# Mutating an antibody Fv against archaeal ribosomal protein S8

The target is archaeal 30S ribosomal protein S8: MLHDPLADAISAVRNAEKAGKRECTIGKNSKMIREVLARMQETGYIEKFEVADTARGGKIKVLLSGKINDCKVIVPRYFVKKDEYEQWEKQFLPASGVGILLVSTSKGLASHRDVRGKLGGALVAYVY

The starting Fv, numbered sequentially along each chain: VH: DVQLQESGPSLVKPSQTLSLTCSVTGDISGLGRSSWIRKFPGNRLEYMGYVNYKGMTYYNPSLKSRISITRDTSKNQYYLDLNSVTTEDTATYYCANQGLEYWGQGTLVTVSA VL: DIVLTQSPATLSVTPGNSVSLSCRASQSVDTLHHWYQQKSHESPRLLIKYAAFSASGIPSRFSGSGSGTDFTLSINSVETEDFGMYFCQQSFSLPYTFGGGTKLEIK

Co-folded model of the target and the binder:
Amino acid sequence: MLHDPLADAISAVRNAEKAGKRECTIGKNSKMIREVLARMQETGYIEKFEVADTARGGKIKVLLSGKINDCKVIVPRYFVKKDEYEQWEKQFLPASGVGILLVSTSKGLASHRDVRGKLGGALVAYVY
Amino acid sequence: DVQLQESGPSLVKPSQTLSLTCSVTGDISGLGRSSWIRKFPGNRLEYMGYVNYKGMTYYNPSLKSRISITRDTSKNQYYLDLNSVTTEDTATYYCANQGLEYWGQGTLVTVSA
Amino acid sequence: DIVLTQSPATLSVTPGNSVSLSCRASQSVDTLHHWYQQKSHESPRLLIKYAAFSASGIPSRFSGSGSGTDFTLSINSVETEDFGMYFCQQSFSLPYTFGGGTKLEIK
């Protein structure tokens, strides 16, 4: 039984990228999944995503860019203070300035680059 | 940080092709899309399209098949070609990075006889 | 295309007062909504991304809120350097679209 739709969505993207596919389909359409995909799209890790079949809850079609080396949800969702992002970058990302951590904050989902020194939150995922 | 700069002619005659270059410097690691946006007289902004690091493109349907966006990775340059221009294509043209966070300074192109 | 409607078209304000600018989308754009400032003879400057997050180097007097279809840019204690044009932009679907702008001018 699947209890983490975001983990399933990110795994589908990772597996399709690893297999060299040009696209994948995510069967669960949620705001959190769309917001994660939007951050990946803006930074170029995916080419684009589109919601389809909205009458039945929707599916998400993802066009892959071939730029993802790895992406995963972070479990547990460690809480990070505004001045603690560097240690988590070193743990999950391969080098300084490479990749992003996605953080759930009181203002919504953000890249760690946008909130370091300003706002803490719960780590959700990484992509690089 | 990324720096972008547009270059090309400031005056183009109707029916000709408008050709612009975007030169990119600074931190270009993690290449994404390079976008073109234009601002018409009267402050209306229009997203024109992009080219990505693999050469894949998106073009705004409003430009129909008049637009072409290409790249030269060896020069870190991106090019806009807009065919069959009319006076309605007079605008300030900008290039911008993936997230539209960094913009060039813009170049005014006037289409006039 | 997703239409973004900004209001008011012009907003006259005395420096030191606070203002709010409105942007409404023709359909939900989630939080994929951004605010730009453009002064005369300058490029657009990103102020607020993803509805609520300040871009680098943006003064704290600028803040954003909203989700879905209704978005607000707030400027607390307007300074003389803040006068100019403000545009909203959505990145939910291609083509990306911009609002028609709000001119912030001295009263």

Nothing here was measured: all structures and effects on binding are a model's predictions.

## 1. Mutant at CDR-H2 and CDR-L1

Heavy-chain Asn52 to Ser and Lys54 to Arg, with light-chain Thr31 to Ser, is predicted to bind better and becomes the incumbent. The smaller serines keep the hydrogen bonds to target Glu47 and Glu35, and light-chain Ser31 also engages Glu35 through its backbone. Arg54 extends lysine's hold on the target's Ser65 backbone to Leu64, which may offset the nearby positive charge of target Arg22.

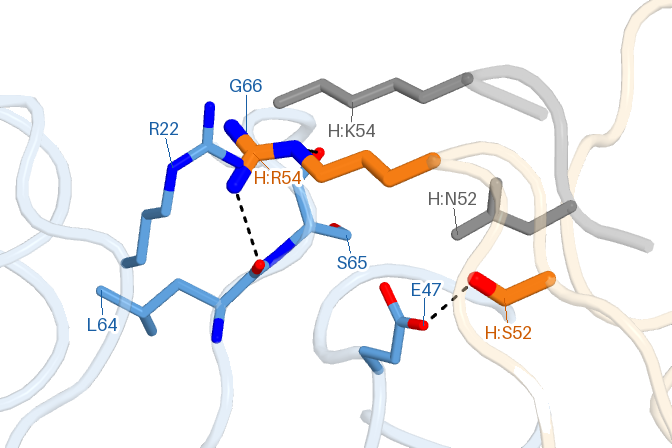
Heavy-chain Lys54 to Arg and Asn52 to Ser near target Arg22, Glu47, Leu64 and Ser65, with old side chains gray, new ones orange and target residues blue. In every panel, a dashed line is a polar contact in that particular model; the text counts only contacts that most of the models share.

## 2. Mutant at CDR-H2, CDR-L1 and CDR-L3

Heavy-chain Ser52 back to Asn, with light-chain Ser31 to Glu and Tyr96 to Gln, is predicted to bind far worse. The model cannot place it reliably. Ser31 was hydrogen-bonded to target Glu35, so repulsion between carboxylates is plausible, though the Tyr96 hydrogen bond to target Gln41 is also at stake.

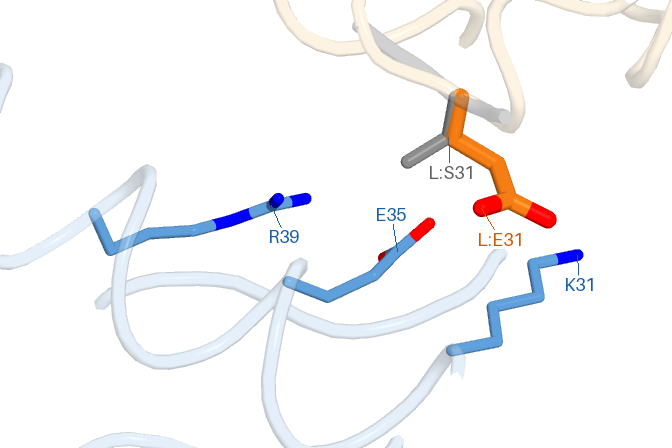
Light-chain Ser31 to Glu, overlaid on the incumbent's pose near target Lys31, Glu35 and Arg39.

## 3. Mutant at CDR-L1 and CDR-L2

With light-chain Leu32 to Phe and Tyr50 to Leu, the model finds binding far less likely and offers no dependable pose. Leu32 rested against the target's helical Ala38, where a ring may fit poorly. Tyr50 lay along target Arg39 and Glu42 and hydrogen-bonded the latter, which a leucine side chain cannot do.

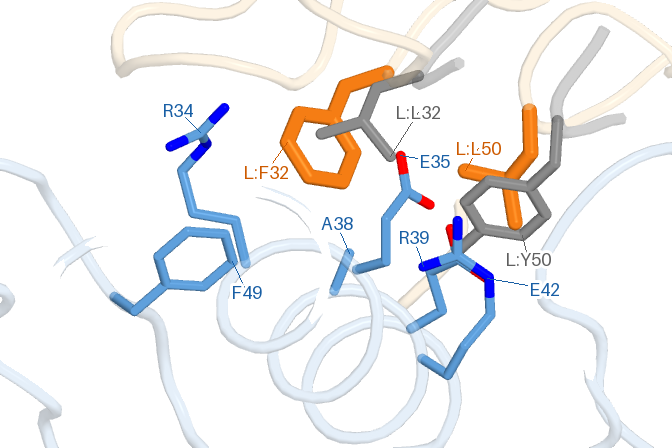
Light-chain Leu32 to Phe and Tyr50 to Leu near target Ala38, Arg39 and Glu42.

## 4. Mutant at CDR-H1, CDR-H3 and CDR-L1

Heavy-chain Arg33 to His and Gly99 to Ser, plus light-chain Ser31 back to Thr, is predicted to bind worse. The shorter histidine loses arginine's hydrogen bond to the target's Glu47 backbone, and Thr31 gives up the backbone bond to target Glu35. These losses seem to outweigh Ser99's closer contact with target Glu42.

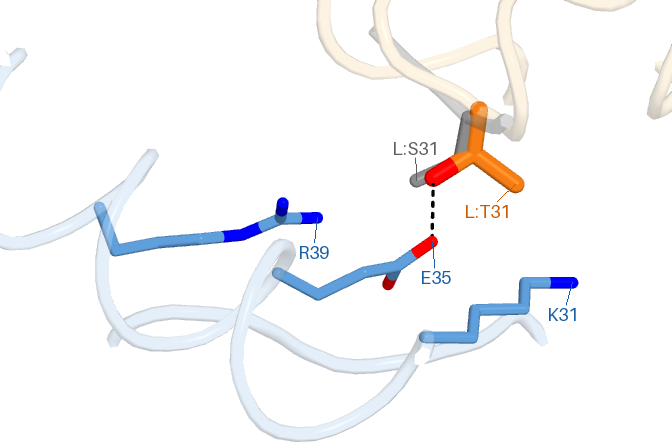
Light-chain Ser31 to Thr near target Lys31, Glu35 and Arg39.

## 5. Mutant at CDR-H2, CDR-H3 and CDR-L3

Combining heavy-chain Met56 to Asn and Gly99 to Ser with light-chain Leu94 to Ser makes binding more likely, by the model, and all are carried forward. Methionine only leaned against target Glu47, whereas asparagine's amide also hydrogen-bonds it, a better match for a carboxylate. Ser99 again meets target Glu42, and Ser94 just reaches target Lys48.

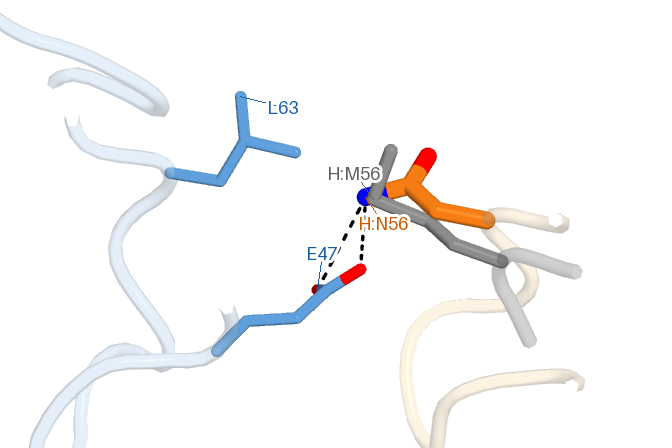
Heavy-chain Met56 to Asn near target Glu47 and Leu63.

## 6. Mutant at CDR-H2 and CDR-L1

Heavy-chain Ser52 to Tyr with light-chain Ser31 to Tyr is predicted to bind much worse. Tyr52 reaches the target backbone at Gly44 and Glu47, but the hydrogen bond to Glu47's side chain disappears. Tyr31 likewise touches target Glu35 without hydrogen-bonding it. Added bulk appears a poor trade for serine's close polar contacts.

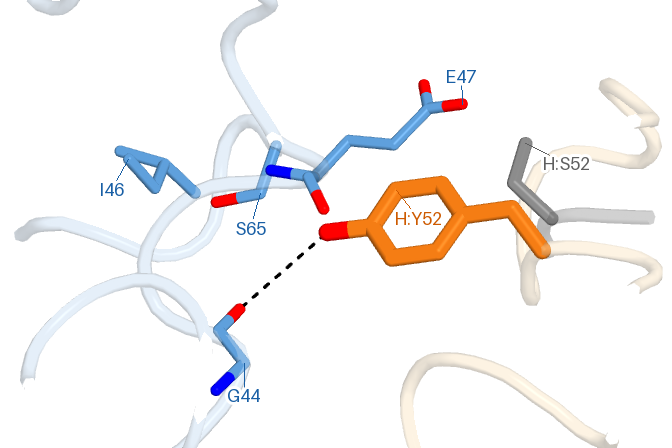
Heavy-chain Ser52 to Tyr near target Gly44, Glu47 and Ser65.

## 7. Mutant at CDR-H1, CDR-L2 and CDR-L3

The model rates heavy-chain Leu31 to Glu, with light-chain Phe53 to Tyr and Ser94 to Gln, far less likely to bind. The contacts do not explain this. Tyr53 keeps most of phenylalanine's packing and adds hydrogen bonds to target Thr105 and the Gly108 backbone, while the other positions were marginal. Burying the new hydroxyl might carry a cost.

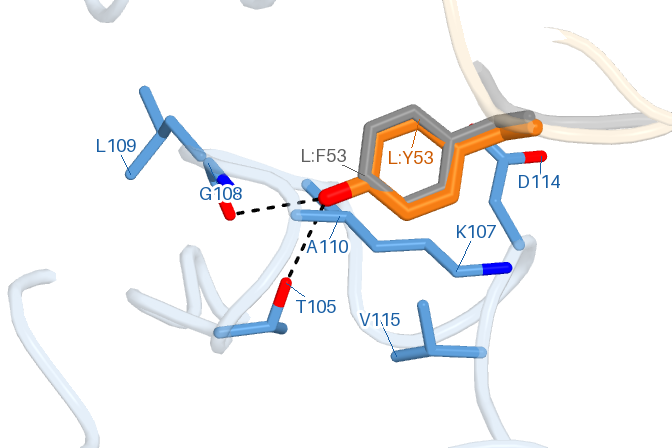
Light-chain Phe53 to Tyr among target Thr105, Lys107, Gly108, Leu109, Ala110 and Val115.

## 8. Mutant at CDR-H2, CDR-L1 and CDR-L2

Heavy-chain Tyr58 to Trp, alongside light-chain Leu32 to Trp and Tyr50 to Asn, is predicted to bind far worse, with no trustworthy placement. Tyr58 only grazed target Lys48, so suspicion falls on the light-chain pair. Tryptophan may crowd target Ala38, and asparagine lacks the ring that covered target Arg39 and Glu42.

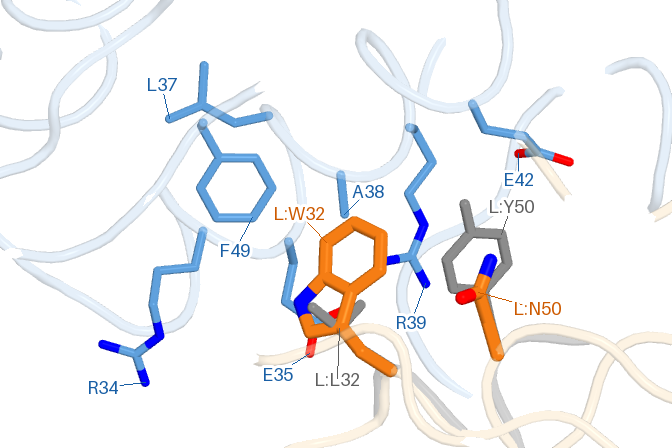
Light-chain Leu32 to Trp and Tyr50 to Asn, overlaid on the incumbent's pose near target Ala38, Arg39 and Glu42.

## 9. Mutant at CDR-H2 and the light-chain framework

Binding becomes far less likely, by the model, after heavy-chain Ser52 to Asp and light-chain Lys49 to Arg. The pose is uncertain. Aspartate would put negative charge beside target Glu47, serine's former partner. Arginine keeps the charge with which Lys49 bridged target Glu42 and Asp114, but its broader tip may not fit.

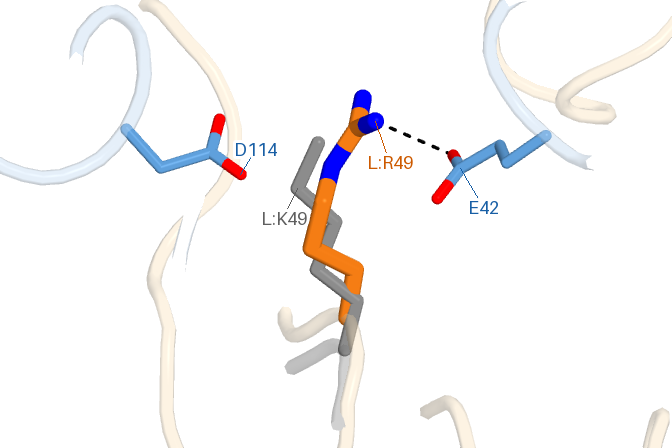
Light-chain Lys49 to Arg near target Glu42 and Asp114.

## 10. Mutant at CDR-H1, CDR-L1 and CDR-L3

Heavy-chain Arg33 to His, with light-chain Leu32 to Gly and Ser94 to Arg, is predicted to bind much worse. Each mutation has a plausible cost. His33 touches target Glu47 without bonding to its backbone, Gly32 abandons target Ala38, and Arg94 brings positive charge against target Lys48.

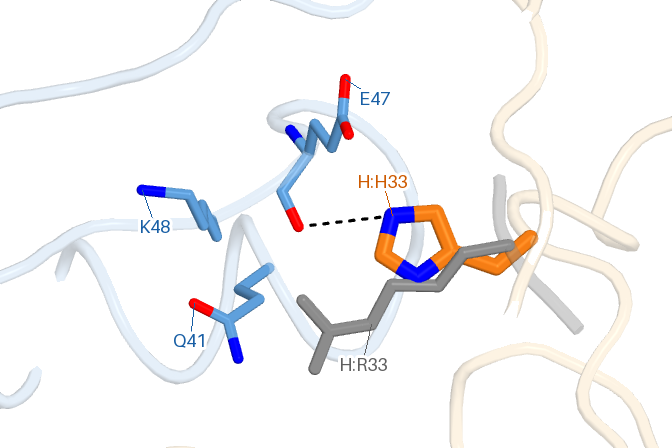
Heavy-chain Arg33 to His near target Gln41, Glu47 and Lys48.

## 11. Mutant at CDR-H2 and CDR-L3

Heavy-chain Tyr53 to Ser with light-chain Tyr96 to Trp is predicted to bind better, so it takes over as incumbent. Tyr53 had no stable contact left, Ser53 only brushes target Lys67, and Trp96 actually loses the hydrogen bond to target Gln41. The benefit may be indirect: heavy-chain Arg33 and Tyr50 now nestle against target Glu47, and light-chain Ser94 hydrogen-bonds target Lys48.

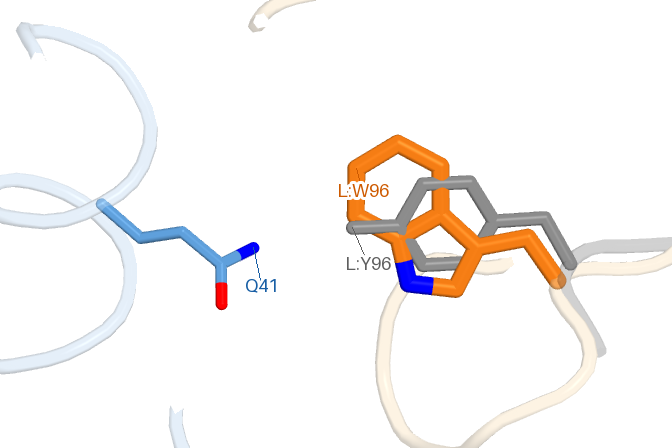
Light-chain Tyr96 to Trp beside target Gln41.

## 12. Mutant at CDR-H2 and CDR-L1

For heavy-chain Arg54 to Leu with light-chain Asp30 to Glu, the prediction is far worse binding. Leucine removes the like-charge pairing with target Arg22 but cannot hydrogen-bond the target's Leu64 and Ser65 backbone, probably the greater effect. Glu30 keeps the salt bridge to target Arg34 while losing contact with target Lys31.

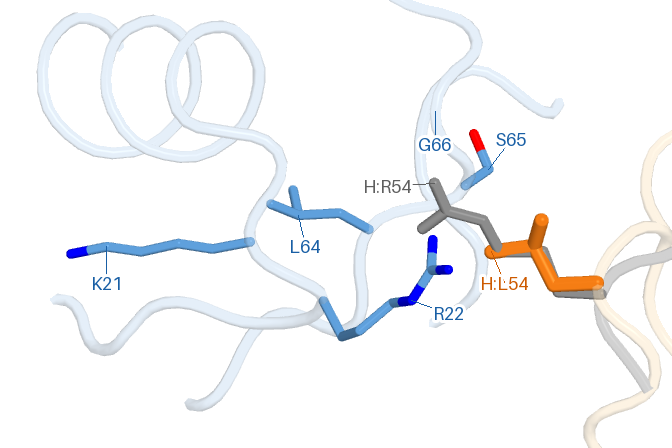
Heavy-chain Arg54 to Leu near target Arg22, Leu64 and Ser65.

## 13. Mutant within CDR-H2

Heavy-chain Tyr50 to Asn, Arg54 to Asp and Asn56 to Tyr together are predicted to bind far worse. The network around target Glu47 largely unravels, as heavy-chain positions 50, 56 and the unmutated 52 all lose their hydrogen bonds to it. Asp54 gives up arginine's bonds to the target backbone and adds negative charge near Glu47.

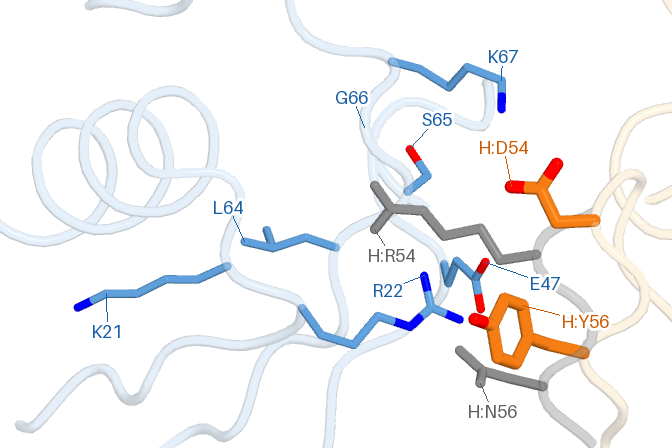
Heavy-chain Arg54 to Asp and Asn56 to Tyr near target Arg22, Glu47, Leu64 and Ser65.

## 14. Mutant at CDR-H1, CDR-H3 and CDR-L3

Heavy-chain Arg33 to Gln and Ser99 to Ala, with light-chain Phe92 to Leu, leaves predicted binding essentially unchanged, and the incumbent stays. Gln33 loses the hydrogen bond to the target's Glu47 backbone, but Ala99 settles against target Glu42 and Leu92 against target Phe49. These may cancel, so Arg33 appears replaceable in this combination.

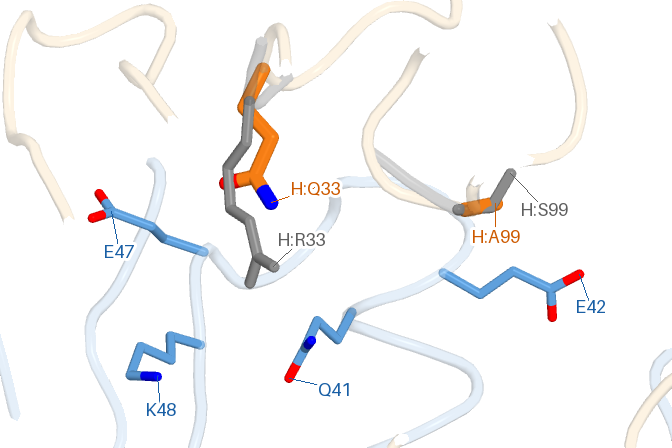
Heavy-chain Arg33 to Gln and Ser99 to Ala near target Glu42 and Glu47.

## 15. Mutant at CDR-H2, CDR-L1 and CDR-L2

Heavy-chain Tyr50 to Trp, with light-chain Leu32 to Phe and Phe53 to Ile, is much less likely to bind, by the model. Trp50 loses the hydrogen bond to target Glu47, and Ile53 no longer covers target Gly108, Leu109 or Val115. Phe32 spreads beyond target Ala38 to Arg34 and Phe49, apparently without compensating.

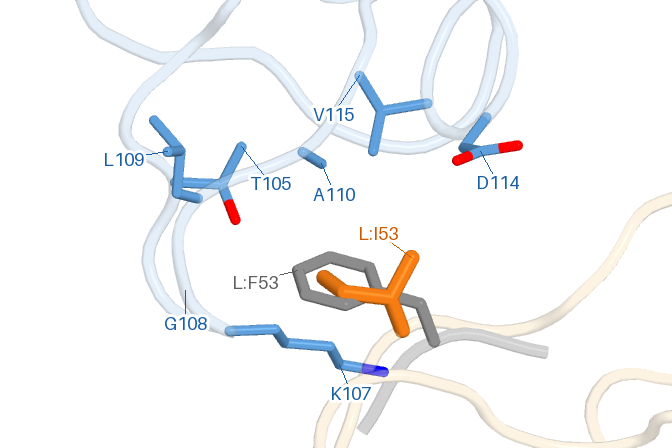
Light-chain Phe53 to Ile near target Lys107, Gly108, Leu109, Ala110 and Val115.

## 16. Mutant at CDR-L1 and CDR-L3

Light-chain Asp30 to Ser, Phe92 to Trp and Ser94 back to Leu are jointly predicted to bind far worse. Ser30 trades the salt bridge with target Arg34 for a hydrogen bond to target Glu35, and Leu94 drops the hydrogen bond to target Lys48. Trp92's new packing against target Arg34 and Val51 seems insufficient recompense.

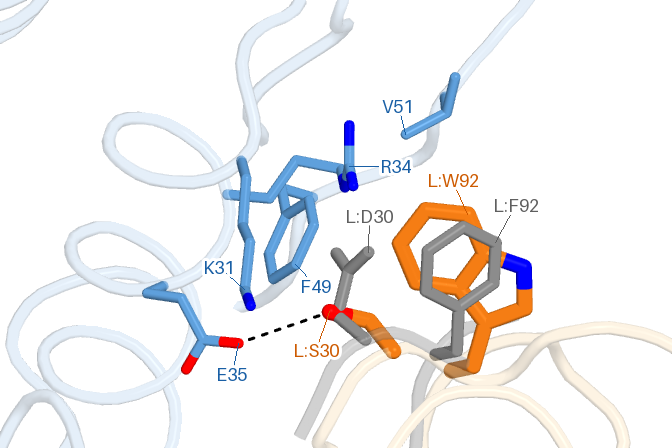
Light-chain Asp30 to Ser and Phe92 to Trp near target Arg34, Glu35 and Val51.

## 17. Mutant at CDR-H1, CDR-H2 and CDR-L2

With heavy-chain Gly32 to Ala and Tyr50 to Arg, and light-chain Phe53 to Lys, predicted binding is far worse and no convincing pose emerges. Arginine could in principle pair with target Glu47, as Tyr50 did through its hydroxyl. Lysine, however, would put charge into the largely nonpolar target patch around Leu109, Ala110 and Val115.

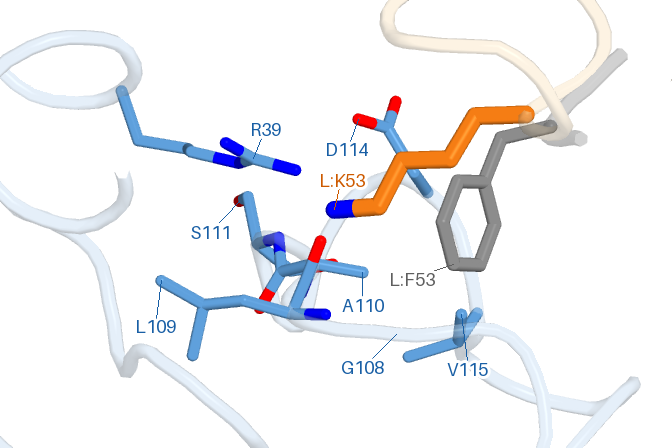
Light-chain Phe53 to Lys, overlaid on the incumbent's pose near target Leu109, Ala110 and Val115.

## What the predictions favor

The best design is mutant 11, predicted to bind far better than the start, with a confidently modelled interface. It carries the mutations in heavy-chain Ser52, Ser53, Arg54, Asn56 and Ser99 and light-chain Ser31, Ser94 and Trp96.

Its sequence: VH: DVQLQESGPSLVKPSQTLSLTCSVTGDISGLGRSSWIRKFPGNRLEYMGYVSSRGNTYYNPSLKSRISITRDTSKNQYYLDLNSVTTEDTATYYCANQSLEYWGQGTLVTVSA VL: DIVLTQSPATLSVTPGNSVSLSCRASQSVDSLHHWYQQKSHESPRLLIKYAAFSASGIPSRFSGSGSGTDFTLSINSVETEDFGMYFCQQSFSSPWTFGGGTKLEIK

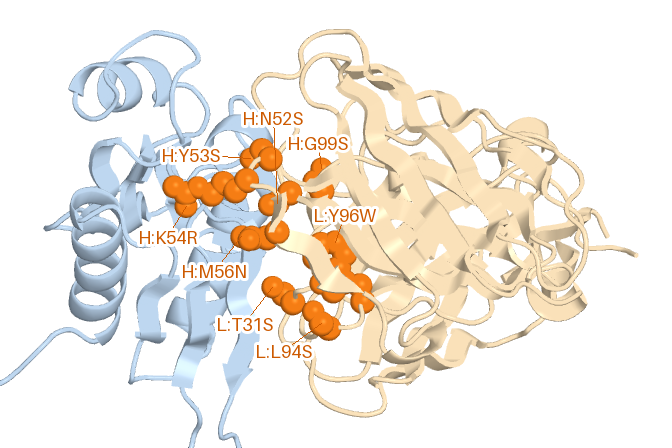
The final complex, with target pale blue, binder pale orange and side chains that differ from the start as orange spheres.

Because mutations came in groups, individual preferences are inferences. On the heavy-chain side, the predictions favor neutral hydrogen-bond donors around target Glu47, namely Tyr50, Ser52 and Asn56, with Arg54 reaching the target's Leu64 and Ser65 backbone.

On the light-chain side, they favor Asp30 opposite target Arg34, small hydroxyls at 31 and 94 for target Glu35 and Lys48, and a medium aliphatic at 32 against target Ala38. Tyr50 covers target Arg39 and Glu42, Lys49 bridges target Glu42 and Asp114, and Phe53 supplies a nonpolar ring for the target patch around Leu109.

The predictions disfavor acids or bulky rings at heavy-chain 52 and light-chain 31, and every tested replacement of either Tyr50 or of light-chain Leu32 and Phe53. Extra contact area seems no substitute for well-placed hydrogen bonds to this target's glutamates.